# Side-chain swaps in a minibinder against an archaeal exoribonuclease-domain protein

The target was an archaeal protein containing an exoribonuclease phosphorolytic domain. Its site was mostly helical, with nonpolar patches bordered by arginines, strands and loops.

Target sequence: MREVEVALDFTPNALASLVYRQGDTIVLACATKADRLPRWFPRDSGRGWVHAEYALLPGSTNSRFRRERNGAKGRTQEIERFVARSLRGAVDLDELGPIALTVDCDVLNADGGTRCASVTAASLALRLAVRRLIASGECPPKDRRLSSEDVKKGVEAPK

Starting 65-residue binder: QNYLLKVVSFEEFDKRIDKIAEEDGYDDEDDEAIAEFVYFLLSNDDLSDEELVKALKELAAELNQ

Structure prediction before any mutation:
């Protein structure tokens, strides 16, 4: 594993942000809170939602990587799915409460290990974001629950 | 207290990461390191942000042997 550096709170608008460097691979991760849950998501479940996105900047690679303006494809889609599933596998969505978080990973420089760097950066951003929501009182206490029946629907994201 | 993060054993988490990577068509990247970093970051709730970053750097250095 190459040397790791982290610059916390790199961008001011995000709930939590950081630049993660692993060798010459550099990823910006930004965690944001959505104004509301996705429309398909049960509003009264008491459960949260975590999403992730991933992109290479055009200048991050030796040969310019064209922006994917019509949605992620191929390896971009695979890494994006991997990050999202890894985060959702580690977070207790029932305890998160009825909030939606998205972590956006943007690769500023790709020098190998972009999947590892991105999921690591996203995990740190998510942890920072959740702690800040708890401190502000926007994340509900652990003991708040809806009925168990509300929890069973649609936890899996569409597609 | 970090009761928002699901507590699973590292062994179970590592198997989950391996399965997800397999479904993604095998990138041959450092899946073992991924599991260790993610598990450490999401299961450790006692460290300040600065202490966590320092510990992450130390973990990376150990894996670089």
């Amino acid at each position: 594993m190459r040397e790791v550096e982290v610059a916390l709170d790199f961008t001011p608008n995000a709930l939590a942000s950081l630049v993660y460097r692993q060798g010459d691979t550099i990823v910006l991760a930004c965690a944001t809170k959505a104004d509301r849950l996705p429309r398909w998501f049960p509003r009264d479940s008491g459960r949260g939602w975590v999403h992730a996105e991933y992109a290479l900047l055009p200048g991050s690679t030796n040969s310019r990587f064209r922006r994917e303006r019509n949605g992620a494809k191929g390896r971009t889609q695979e890494i994006e799915r991997f990050v999202a599933r890894s985060l959702r596998g580690a977070v207790d969505l029932d305890e998160l409460g009825p909030i939606a978080l998205t972590v956006d990973c943007d690769v500023l420089n790709a020098d190998g290990g972009t999947r590892c760097a991105s999921v690591t950066a996203a995990s740190l951003a998510l942890r920072l974001a959740v702690r800040r929501l708890i401190a502000s009182g926007e994340c509900p206490p652990k003991d708040r629950r809806l009925s168990s029946e509300d929890v069973k629907k649609g936890v899996e994201a569409p597609k | 207290q970090n009761y928002l993060l699901k507590v699973v054993s590292f062994e179970e988490f590592d198997k989950r990461i391996d399965k997800i990577a397999e479904e993604d068509g095998y990138d041959d990247e450092d899946d073992e390191a991924i599991a260790e970093f993610v598990y450490f970051l999401l299961s450790n709730d006692d460290l300040s942000d600065e202490e966590l970053v320092k510990a992450l750097k130390e973990l990376a250095a150990e894996l670089n042997q």

All structures and outcomes here were predicted computationally, and none was tested by experiment. Each candidate was made from the best design so far, the incumbent, and compared with it. Swaps always refer to the binder.

## L47F/V53I

The backbone of loop residue L47 hydrogen-bonded to target R127 and R131, while V53 in helix 3 touched target V6 and L8. The candidate was inferior by the score. I53 kept both partners, but F47 lost the R131 bond and the binder shifted. Either larger side chain could have been responsible.

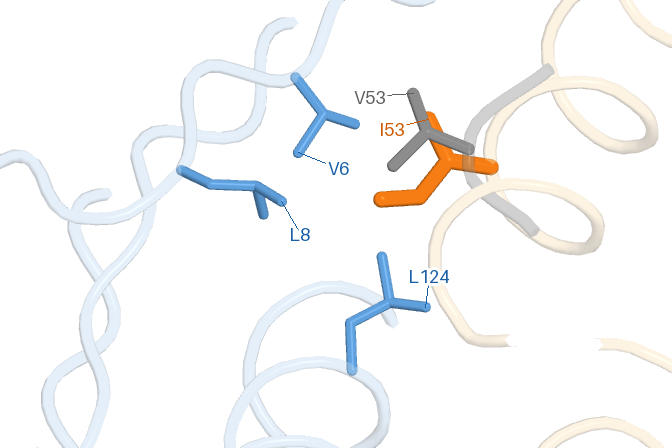
V53I beside target V6, L8 and L124, with the old side chain gray, the new one orange and target residues blue. Only one of the repeated predictions is pictured each time, with dashes for its possible hydrogen bonds; the discussion ignores those that don't recur across predictions.

## I34T

I34 in helix 2 rested against target F82, C116 and V119. The score was about level, so the incumbent stayed. Threonine gave up F82 but reached the other two, suggesting that a smaller branched residue could do much of the job.

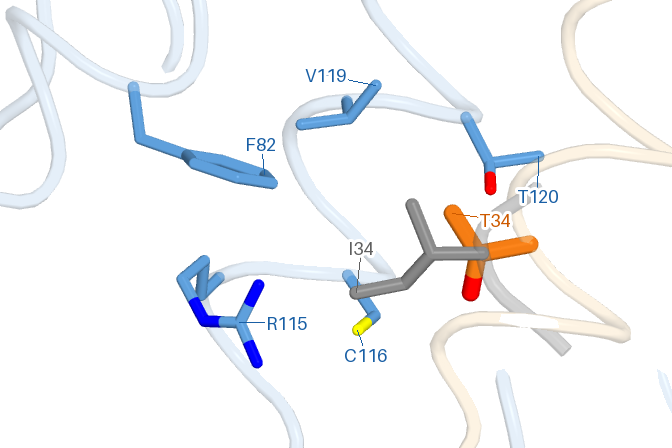
I34T with target F82, C116 and V119.

## A60M

In helix 3, A60 touched target V4. The swap made little difference to the score. Methionine also reached target Y20, but binder F37 and V38 lost contacts, perhaps cancelling that gain.

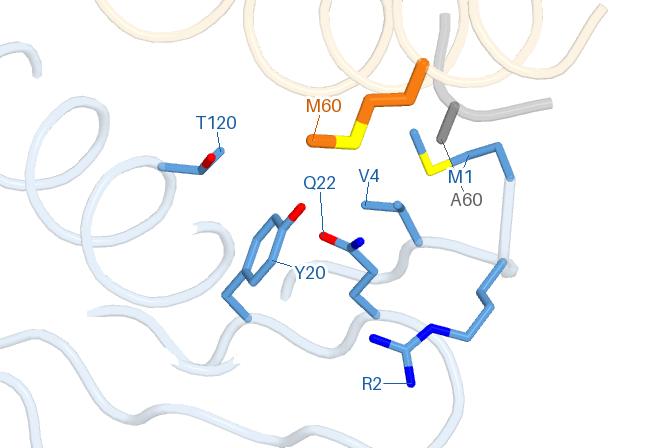
A60M near target V4 and Y20.

## K6P/F37K

K6 in the N-terminal loop lay against target D92, and F37 in helix 2 covered target C116 and T120. By the score, this pair was inferior. In a shifted pose, P6 made a backbone hydrogen bond with target D92, while K37 found no lasting partner. Lost aromatic packing may have outweighed the new loop contacts, though the swaps were not separated.

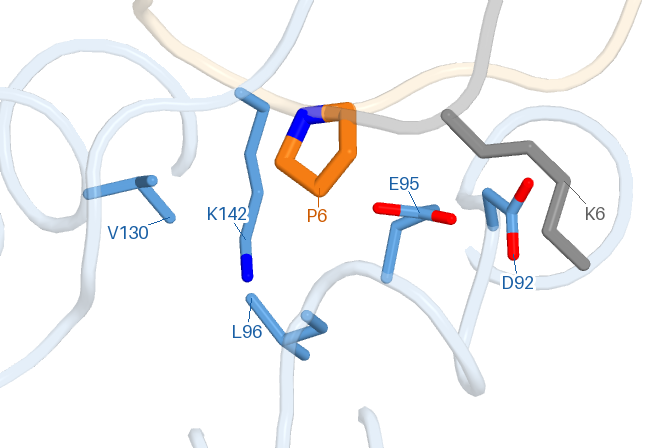
K6P near target D92, E95 and L96, with the old binder laid onto the new pose.

## L56Y

L56 in helix 3 contacted target T120. Tyrosine proved inferior by the score. It added packing and hydrogen bonds with target S123 and L124, but the binder moved, and its I20 left target F82. Accommodating the ring probably cost more than the local contacts returned.

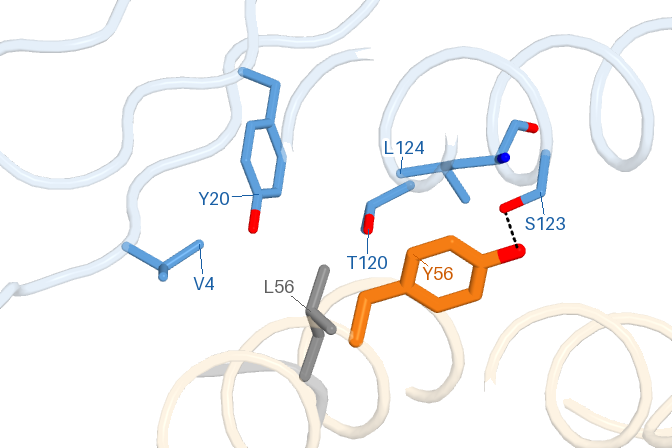
L56Y among target T120, S123 and L124.

## A33K/L56A

A33 in helix 2 had no regular target partner, whereas L56 met target T120. The result was inferior by the score. Neither new residue held a contact, and the pose changed. Alanine may have been too short to replace leucine, although A33K could also have contributed.

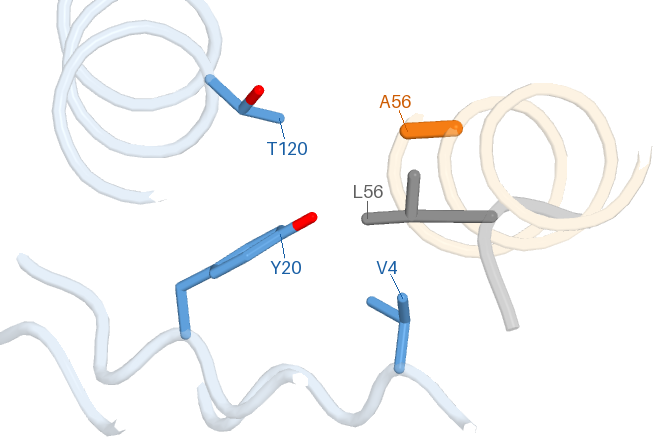
L56A with target V4, Y20 and T120.

## F13N/D24L

In helix 1, F13 leaned on target A90, and D24 grazed target E78, R81 and F82. This candidate was far inferior by the score. It could not be placed reliably, so its contacts offered no explanation. Removing an aromatic ring and removing an acid near an arginine were both plausible costs.

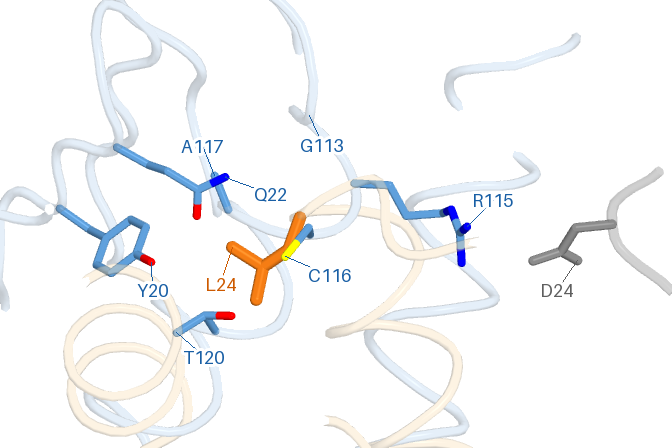
D24L with target Y20, R115 and C116, the variant laid onto the earlier design's pose.

## K6H/D49E

K6 touched target D92, while D49 in helix 3 met target L128 and formed salt bridges with R131 and R132. The score barely moved, and neither swap was kept. H6 touched target K159 instead. E49 retained L128 and R132, which may have sufficed despite losing R131 and approaching the like-charged target D9.

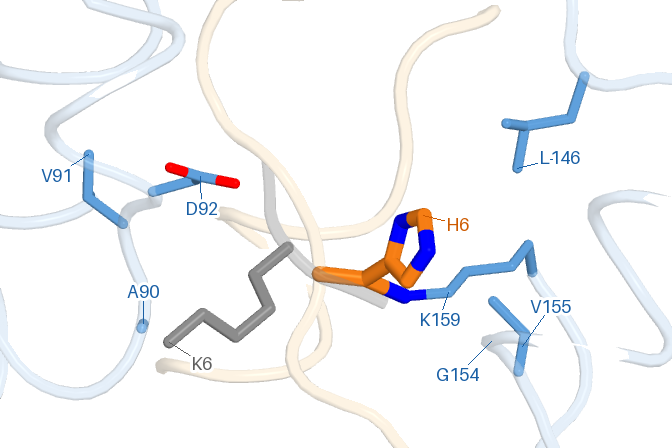
K6H near target D92 and K159.

## N44D/L56M

Loop residue N44 hydrogen-bonded through its backbone to target R127, and L56 sat against target T120. The score marked the pair as far inferior. No dependable pose emerged, leaving it unclear whether the added charge or the more flexible methionine was at fault.

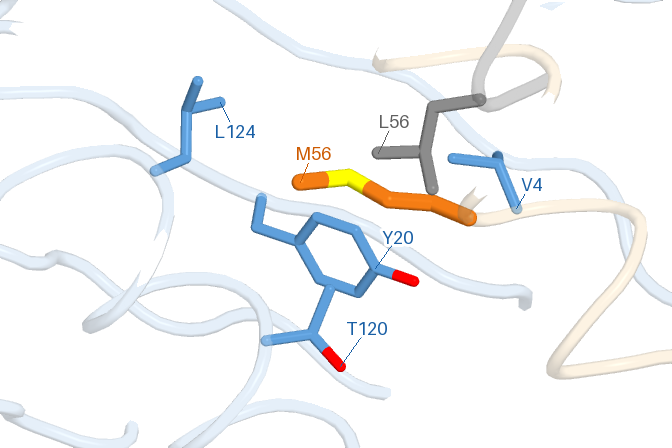
L56M with target V4, Y20, T120 and L124.

## I20R

I20 in helix 1 lay across target F82 and R85. Arginine was inferior by the score. It gained a hydrogen bond to target S86 but lost F82 and put a positive charge beside R85, suggesting that this spot preferred nonpolar packing.

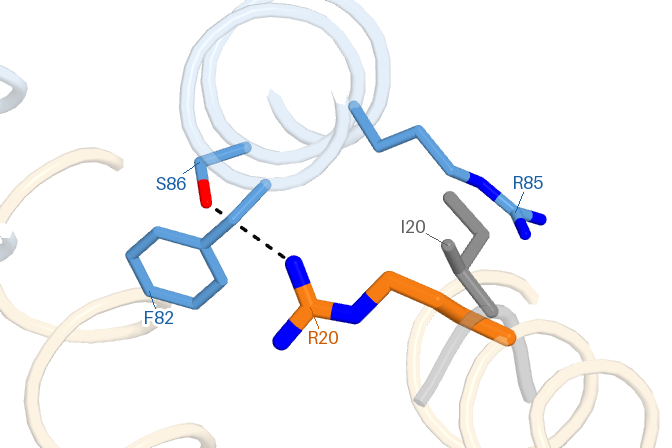
I20R beside target F82, R85 and S86, with the old binder laid onto the new pose.

## F13Y

The incumbent was still the starting design, whose F13 touched target A90. The candidate was superior by the score and became the incumbent. Tyrosine kept A90, added target S86 and G89, and hydrogen-bonded to the S86 backbone. Its hydroxyl probably anchored helix 1 without sacrificing the ring's packing. Some contacts elsewhere also rearranged, and later candidates all carried Y13.

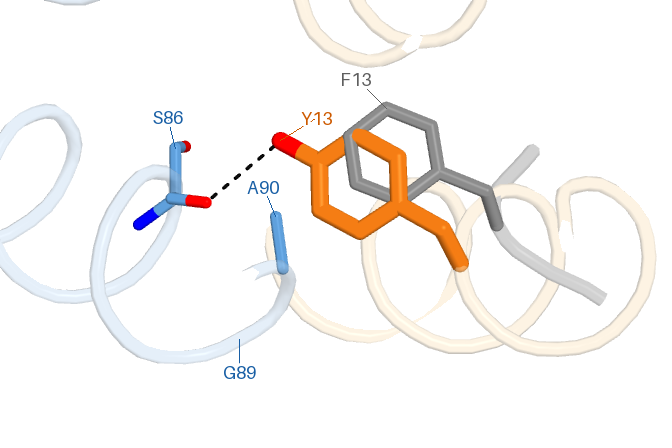
F13Y against target S86, G89 and A90.

## Y3R/V38I

In the new incumbent, loop residue Y3 nestled against target G97, I99, C139 and P140, and V38 in helix 2 touched target S123. Together the swaps were far inferior by the score. R3 held no contact, I38 moved to target V119, and binder V8 lost its backbone bond to target A90. A loosened N-terminal loop may explain part of the drop.

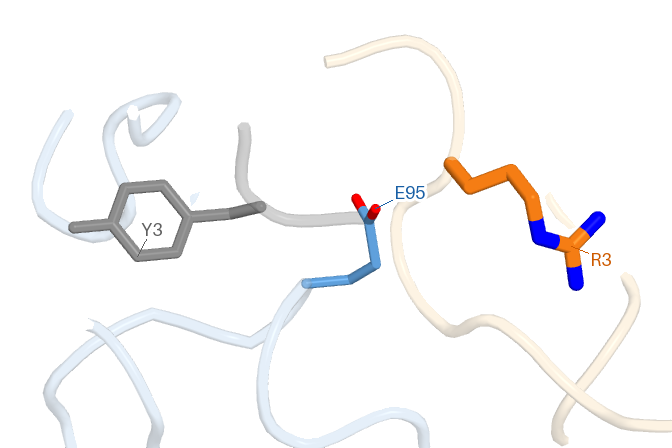
Y3R near target E95, with the old binder laid onto the new pose.

## L5F/F37A

Loop residue L5 sat among target V91, L126, R127 and V130, while F37 touched target M1 and T120. This combination came out inferior by the score. F5 kept its neighbors but lost a backbone hydrogen bond to R127, and A37 scarcely reached the target. Either loss could have mattered.

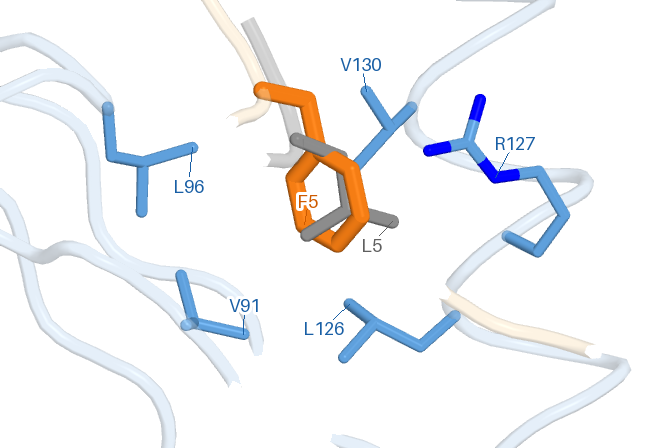
L5F among target V91, L126, R127 and V130.

## L41H

L41 in helix 2 fitted against target T120, S123 and L124. By the score, histidine was far inferior. That packing vanished, and H41 made only a backbone hydrogen bond to target R127. A flat, polar ring was probably a poor substitute for leucine on this helix face.

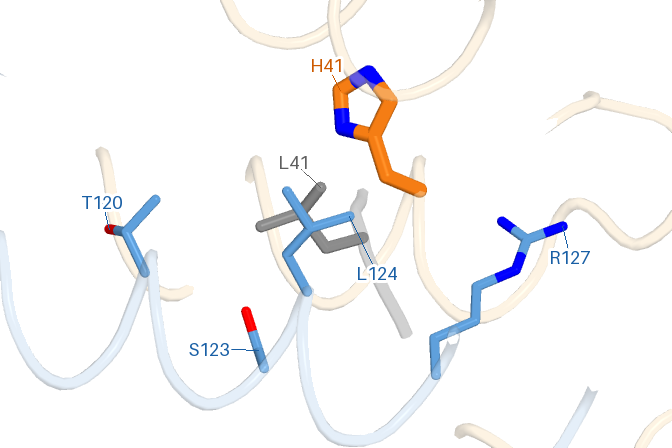
L41H with target T120, S123, L124 and R127.

## Y39H/L63Y

Y39 in helix 2 had no persistent target contact, and L63 near the end of helix 3 only brushed target M1. The pair was superior by the score, and both swaps joined Y13 in the incumbent. Y63 settled against M1, while H39 still lacked a partner. Aromatic rings often pack well against methionine, but an indirect benefit from H39 could not be excluded.

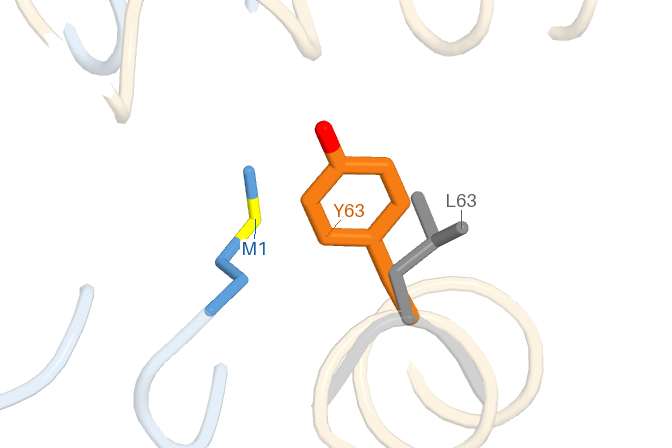
L63Y beside target M1.

## K6I/A61E

K6 now shared a backbone hydrogen bond with target D92 and touched target E95, whereas A61 in helix 3 had no stable partner. The candidate was inferior by the score. E61 made no lasting contact, I6 moved to target A90, and binder L4 and V8 lost backbone bonds to the target, suggesting that the loop had slipped.

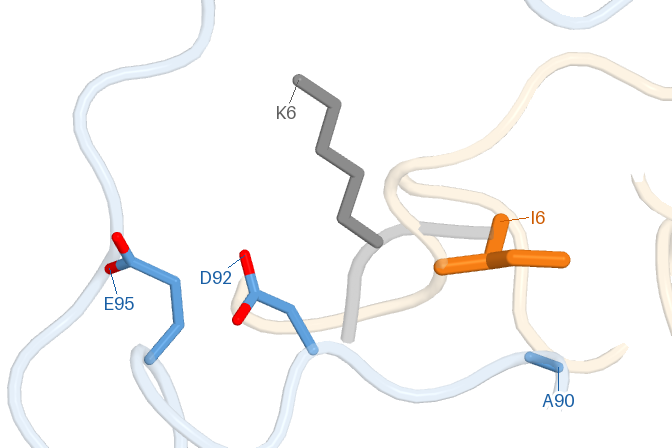
K6I, from the paired swap, near target A90, D92 and E95.

## K6I

This candidate changed only K6, the partner of target D92 and E95. It too was inferior by the score, so A61E was not needed for a decline. I6 again moved to target A90, and binder L4 and L5 lost contacts. Lysine probably suited the acidic neighbors better than a branched, nonpolar residue did.

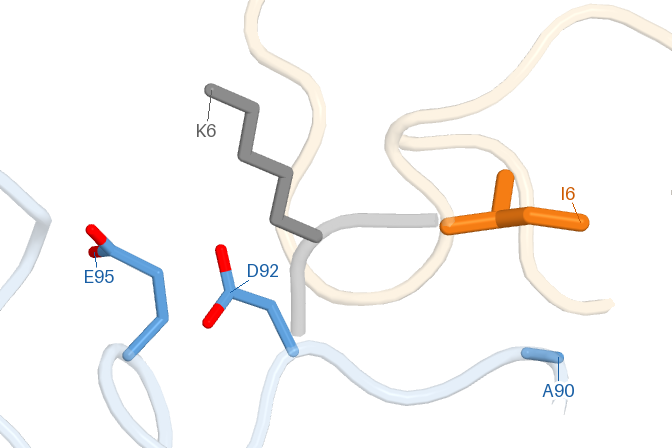
K6I alone, near target A90, D92 and E95.

## V38I

In this incumbent, V38 touched both target V119 and S123. Adding one carbon gave a design inferior by the score. I38 kept only V119, and binder Y63 lost target M1. The space was probably too snug for isoleucine.

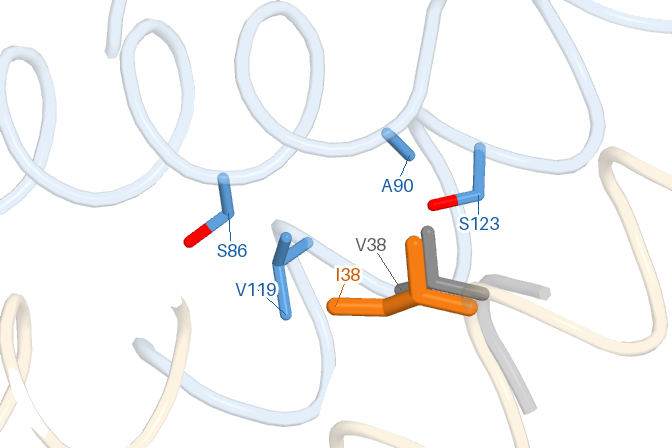
V38I with target V119 and S123.

## The resulting design

The best design carried F13Y/Y39H/L63Y. It was far superior to the start by the score, and its interface was predicted with confidence.

Final sequence: QNYLLKVVSFEEYDKRIDKIAEEDGYDDEDDEAIAEFVHFLLSNDDLSDEELVKALKELAAEYNQ

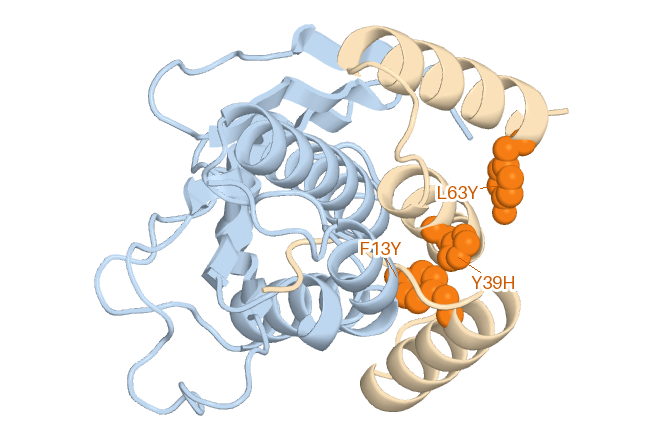
The final complex, with the target pale blue, the binder pale orange and the side chains that differ from the start as orange spheres.

## What this target wants from a binder

The predictions favored a closely fitted nonpolar center: leucine at binder position 41 against target T120, S123 and L124, valine at 38 against target V119 and S123, and isoleucine at 20 against target F82. Tyrosine at 13 gave the clearest gain, combining packing with a hydrogen bond to the target backbone. Tyrosine at 63 and histidine at 39 were favored as a pair.

At the rim, the modelled binder paired its N-terminal backbone with the target's and placed K6 beside acidic residues. Binder E23, D24, D31 and D49 formed salt bridges with target arginines, although none was tested alone.

The predictions argued against histidine at 41, arginine at 20, isoleucine at 6 or 38, and tyrosine at 56. Replacing binder Y3 or F37 was also disfavored, but only tried in paired swaps, while positions 34 and 60 tolerated the changes made. Overall, they favored adding contacts where the existing packing and backbone pairing could largely be preserved.